The target was the DUF2732 domain-containing protein from Enterobacterales.

Target sequence: MSLTVGQEMRNKADSEATNWMLNQARNQAKADAAITFSSHLDSLISHAIQEQLDRVEILELLGQESIRFHNEGLENKEVM

Starting minibinder: MSELIREAREILEEYFDELGLSREQRERVLSEAERHAEQTDNEVLALAVYVVAAYYVLPELLGGEGYPRVASAMHRFTQAVIERVRREA

All structures and effects on binding described here were computed, and none has been tested by experiment.

## Step 1: Y55Q/R86E

When Y55Q/R86E was introduced, binding was predicted to tighten, and the variant replaced the starting design as the reference. In binder helix 3, glutamine kept the tyrosine's contact with target F69, suggesting that a ring was unnecessary there. Position 86, in helix 4, only grazed the target before and after, while binder A89 lost its packing against target R55. Neither substitution could be credited separately.

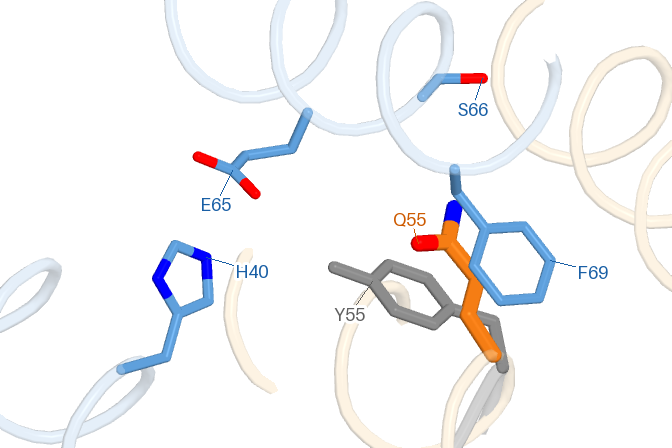
Y55Q near target E65, S66 and F69, with the old side chain in gray, the new one in orange and target residues in blue. The close-ups each come from a single predicted structure, whose polar contacts are dashed; some don't hold up in repeat predictions, and the text doesn't count them.

## Step 2: Y56F

With Y56F applied to the binder, predicted binding stayed flat, and the reference was retained. The helix 3 ring still lay against target F37 and also reached A33, so the hydroxyl appeared dispensable.

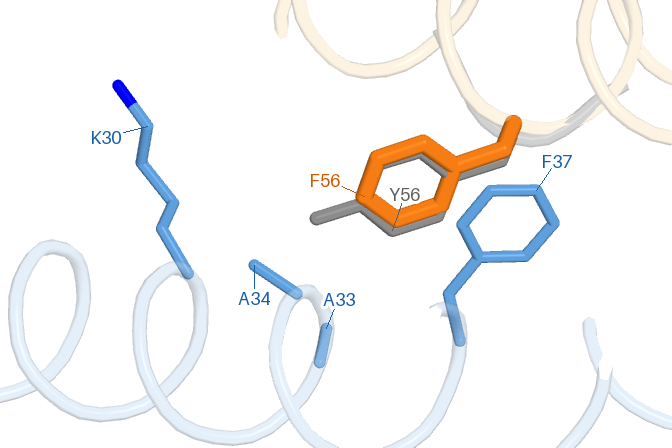
Y56F beside target A33, A34 and F37.

## Step 3: Q55E/A71R

The expectation from modelling was that Q55E/A71R weakened binding, and the pair was discarded. Binder Q55 and A71 had both rested on target F69, but the variant could not be placed reliably. Charged groups may have been poorly suited to the surroundings of this aromatic ring.

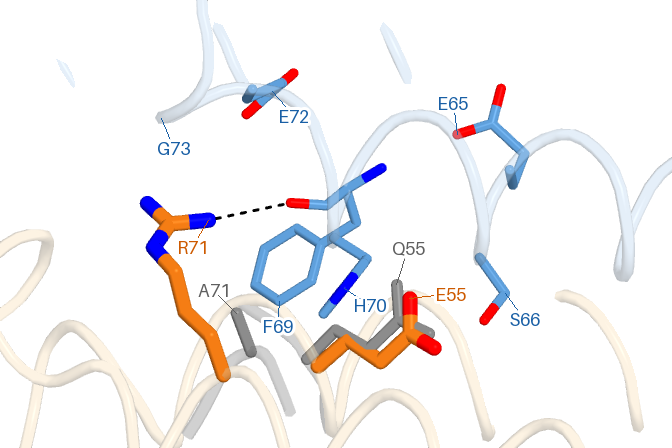
Q55E/A71R with target E65, S66, F69 and H70.

## Step 4: Q55R/P68S

The Q55R/P68S variant was predicted to bind much worse and was not kept. In the reference, binder Q55 met target F69 and binder P68 met target K77, whereas the variant had no dependable binding arrangement. Both charges had now fared badly at binder position 55, although each came with a second substitution that could have been responsible.

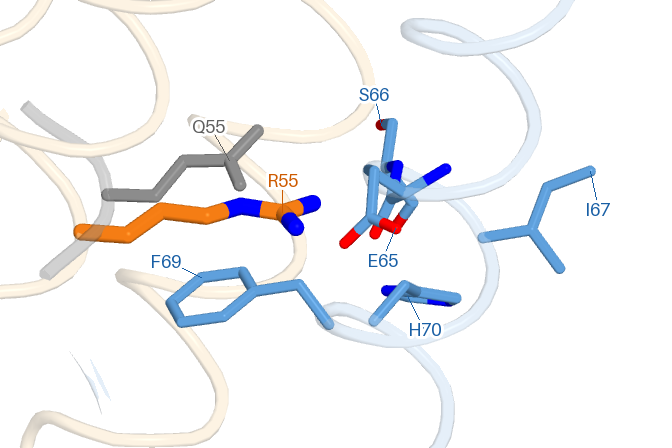
Q55R, overlaid on the earlier design's pose, near target E65, S66 and F69.

## Step 5: E65R

The binder bearing E65R was computed to engage the target about as tightly as the reference, which stayed in place. Neither side chain at this loop position made lasting contact with the target, which probably explained why reversing the charge mattered so little.

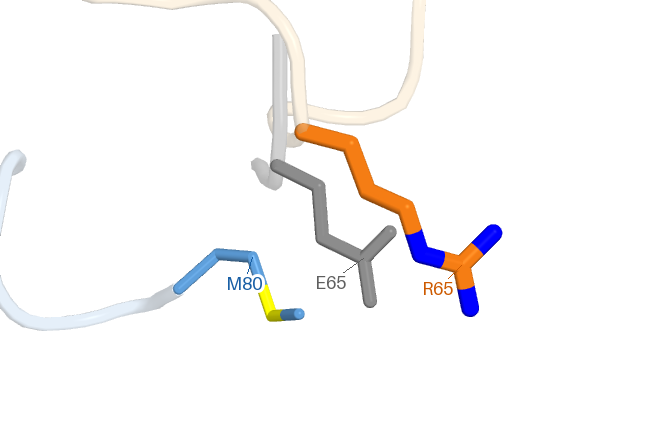
E65R shown with target M80.

## Step 6: Q39R

Predicted binding under Q39R was impaired, and the substitution was dropped. Q39, in binder helix 2, had lain against target I45, and with arginine the placement of the binder became uncertain. A longer, charged side chain may have been hard to accommodate beside that nonpolar residue.

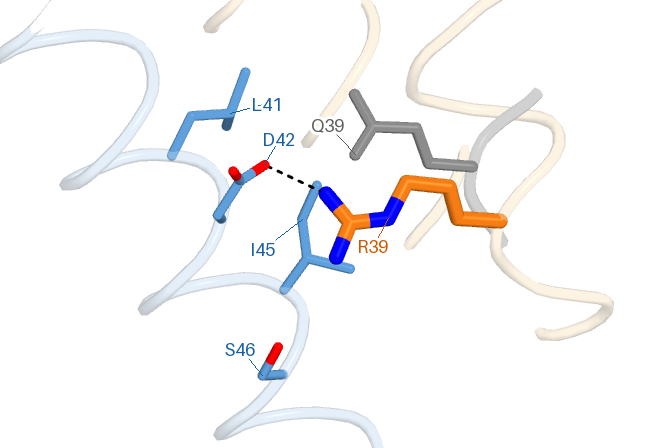
Q39R near target L41, D42 and I45.

## Step 7: V70I

When V70I was introduced, modelled binding held steady, leaving the reference unchanged. The extra carbon in binder helix 4 turned a glancing contact with target F69 into fuller packing, but this brought no evident benefit.

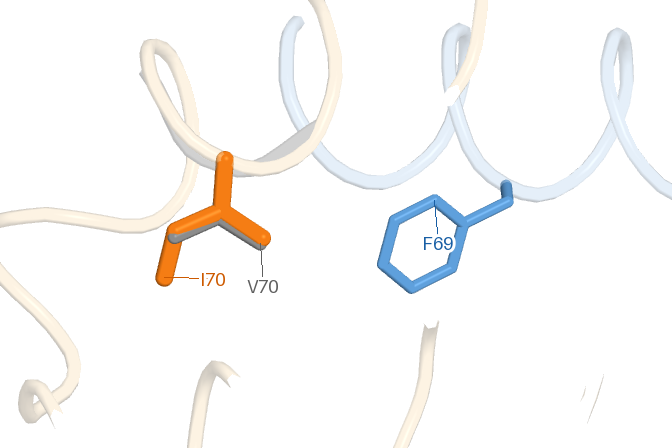
V70I beside target F69.

## Step 8: V52L/A89N

Once V52L/A89N was applied, predicted binding went up, and the variant became the reference. In binder helix 3, V52 had only brushed the target, whereas the longer leucine settled against target L41, L62, E65 and F69. Binder position 89 remained in marginal contact with target R55. Better filling of a largely hydrophobic space by leucine was a plausible explanation, though no variant isolated it.

The surrounding interface also shifted. Binder L45 reached target I58, binder A53 reached target F37, and binder Y67 left target F69. The hydrogen bond to target S66 passed from binder H75 to T78.

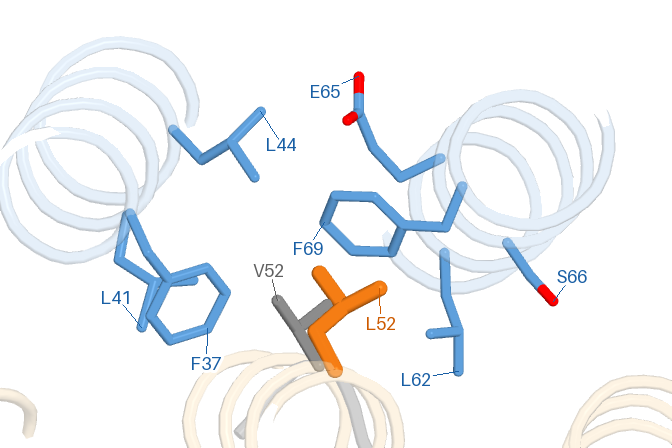
V52L among target L41, L62, E65 and F69.

## Step 9: A48P

A48P was expected to weaken binding greatly and was rejected. The alanine, within binder helix 3, had sat against target L62, and no reliable complex emerged with proline. Because proline lacks the backbone amide hydrogen needed for helical bonding, it probably distorted the helix that carried much of the interface.

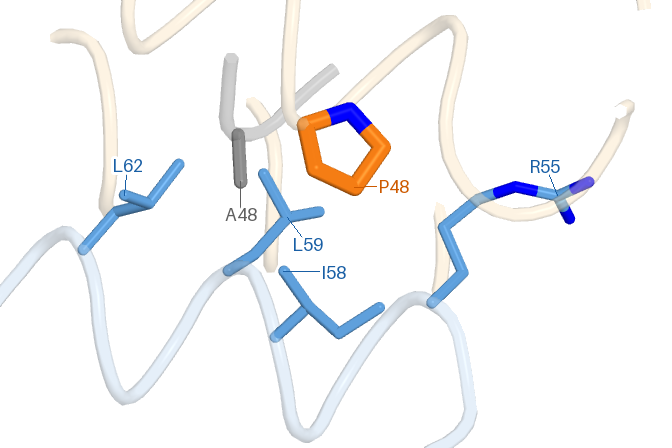
A48P with target I58, L59 and L62.

## Step 10: L45F

For the L45F variant, the prediction was much poorer binding, so the reference stood. L45, in binder helix 3, had fitted among target I45, A48 and I58, but the variant found no well-defined position on the target. The rigid ring was probably too bulky for a space that suited leucine.

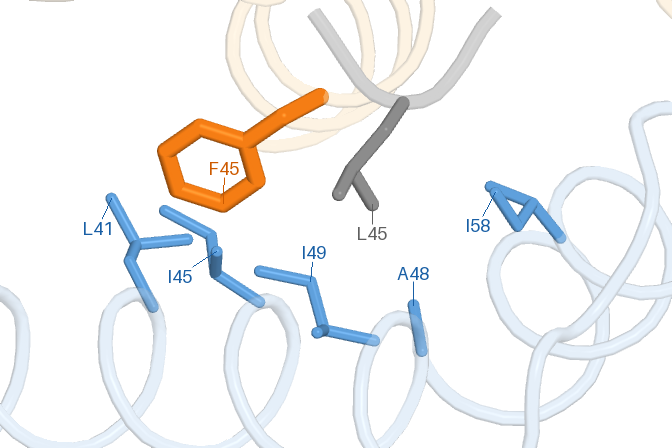
L45F among target I45, A48, I49 and I58.

## Step 11: I82R/V85L

The binder bearing I82R/V85L was predicted to engage the target far less tightly than the reference and was set aside. In helix 4, R82 kept the isoleucine's contact with target L62, added one with G63 and formed a hydrogen bond to the backbone of L59. Binder L85 retained the valine's backbone hydrogen bond to target R55 and its packing against L59, and now also leaned on R55.

Elsewhere, binder V44 parted from target L59, binder A53 parted from target F37, and binder T78 lost its hydrogen bond to target S66. A charge among the target's leucines, or the added bulk of either residue, may have cost more than the new contacts returned.

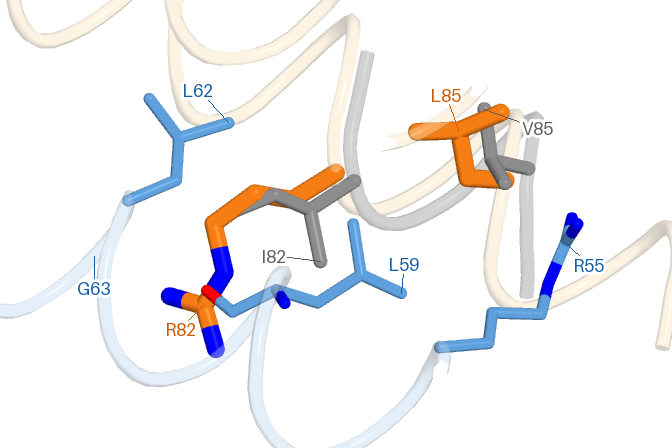
I82R/V85L with target R55, L59, L62 and G63.

## Step 12: H36W/L45F

Modelled binding under H36W/L45F was severely impaired, and neither substitution was carried forward. H36, in binder helix 2, had contacted target F37 and L41, and binder L45 had contacted target I45, A48 and I58. The enlarged pair gave no trustworthy complex. Since L45F alone had already been very damaging, the effect of tryptophan could not be judged.

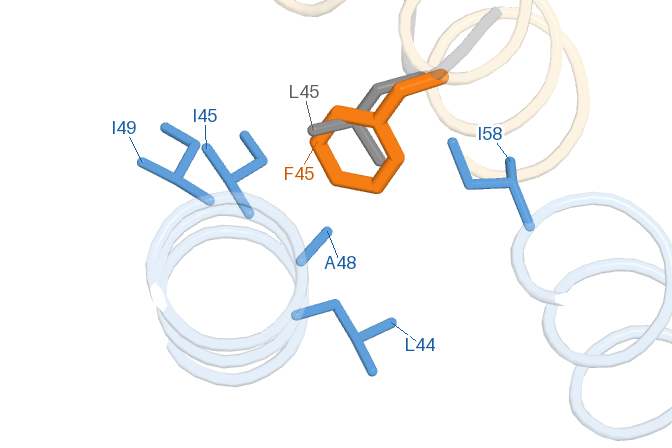
L45F in the double variant, near target I45, A48 and I58.

## Step 13: L45V

When L45V was introduced, predicted binding became much looser, and leucine was retained. Valine still touched target I45 and I58 but no longer reached target A48, and neighbouring binder V44 lost its contact with target L59. Taken with L45F, this suggested a site with narrow requirements of size and shape, although valine's lower helix propensity may also have contributed.

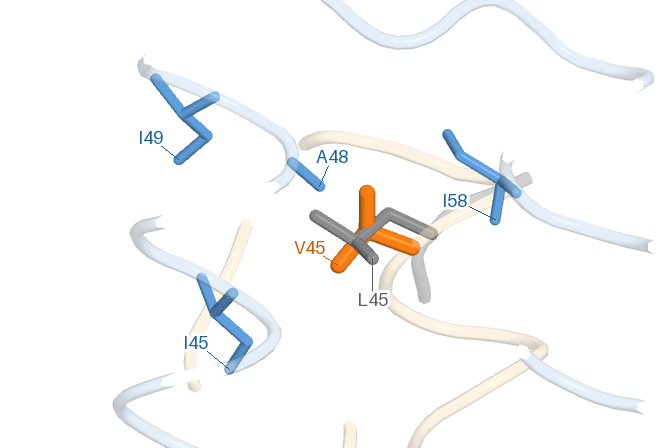
L45V among target I45, A48, I49 and I58.

## Step 14: V44I

With V44I applied, computed binding remained level, and the reference was kept. Both side chains at this helix 3 position lay against target R55, I58 and L59. The site apparently had room for another carbon but offered it no new partner.

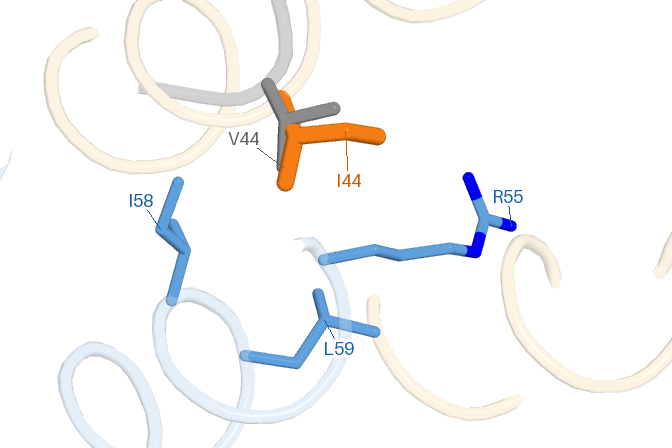
V44I beside target R55, I58 and L59.

## Step 15: V49W

The estimate for V49W was a sharp weakening of binding, and it was not adopted. V49, in binder helix 3, had nestled against target L41 and I45, while the variant could not be positioned with confidence. The large indole probably prevented the two surfaces from closing.

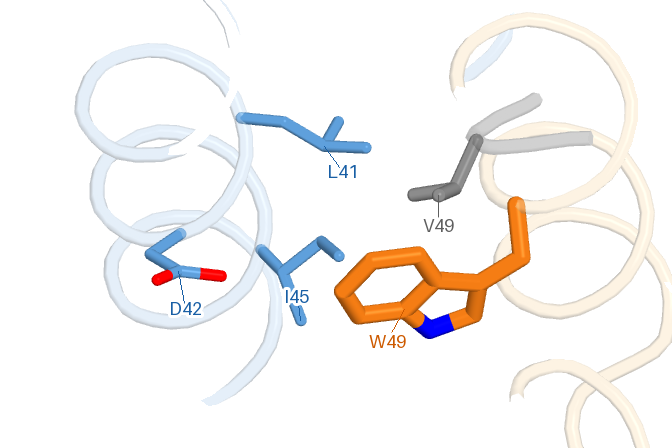
V49W near target L41, D42 and I45.

## Step 16: Q39P/E86I

The Q39P/E86I variant was predicted to bind about as well as the reference and did not replace it. Proline gave up the glutamine's contact with target I45, and binder I86 merely skimmed target L59. Unless the two effects cancelled, the Q39 contact was expendable, implying that the earlier cost of Q39R came from adding arginine rather than removing glutamine.

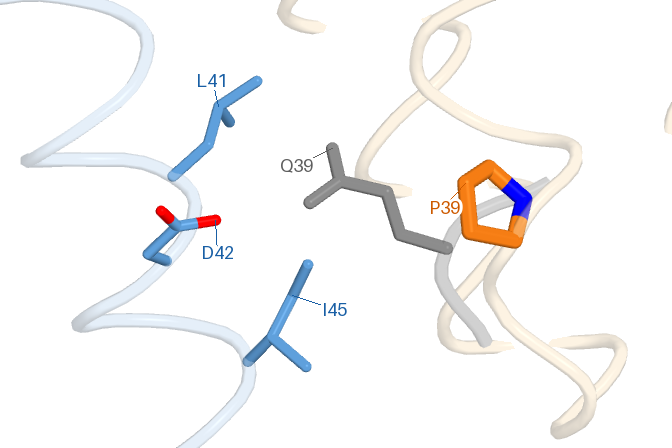
Q39P with target L41, D42 and I45.

## Step 17: E60R

The binder bearing E60R was predicted to engage the target far more tightly than the reference, which it replaced. The glutamate in helix 3 had made no persistent target contact, and arginine only brushed target G73, so direct contacts did not explain the gain.

Elsewhere, binder Q55 gained a hydrogen bond to the backbone of target S66, binder H75 came to rest on that serine, and binder H36 reached target S38. Binder V49 lost its packing with target L41, while the hydrogen bonds from binder Y56 to the target A34 backbone and from binder T78 to target S66 disappeared. The charge reversal may have reseated the binder or improved its electrostatic match to the somewhat acidic target.

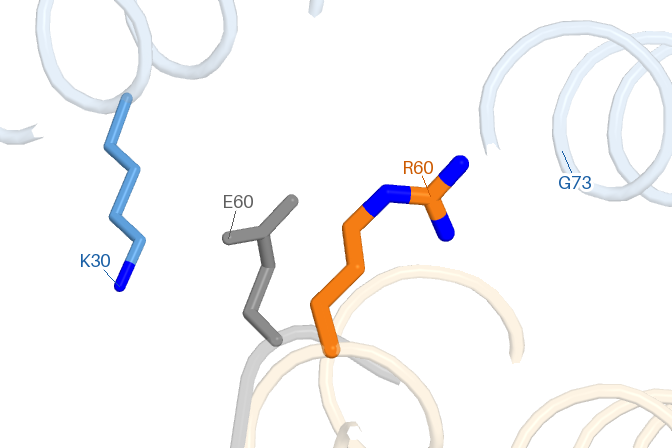
E60R with target K30 and G73.

## The resulting design

The best design overall carried V52L/Y55Q/E60R/R86E/A89N. It was predicted to bind far better than the starting minibinder, and its interface was modelled with confidence.

Final sequence: MSELIREAREILEEYFDELGLSREQRERVLSEAERHAEQTDNEVLALAVYVLAAQYVLPRLLGGEGYPRVASAMHRFTQAVIERVEREN

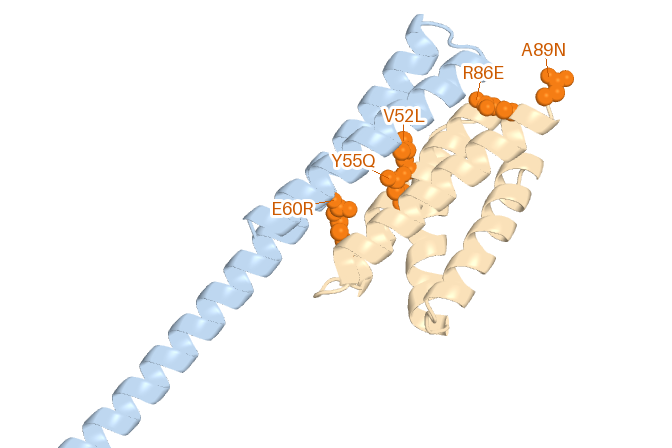
The final complex, with the target in pale blue, the binder in pale orange and the side chains that differ from the start as orange spheres.

The predictions favoured a binder whose helices 3 and 4 covered the target's hydrophobic surface with closely sized aliphatic side chains. Binder V44, L45 and V49 together covered the patch formed by target I45, A48, I49, I58 and L59. Binder A48, V51, L52, T78 and I82 surrounded target L62, while binder V85 lay on target L59 and bonded through its backbone to target R55. Leucine was preferred at binder position 45 and probably at 52, whereas 44 accepted valine or isoleucine, and 56 accepted tyrosine or phenylalanine against target F37.

Around this core, the favoured design had a neutral glutamine at binder position 55, hydrogen-bonded to target S66, and arginine at 60, the only substitution to improve predicted binding on its own. The predictions argued against proline at binder position 48, phenylalanine or valine at 45, tryptophan at 49 and arginine at 39. Charges at 55, 71 and 82 also appeared unfavourable, although that evidence came only from paired substitutions.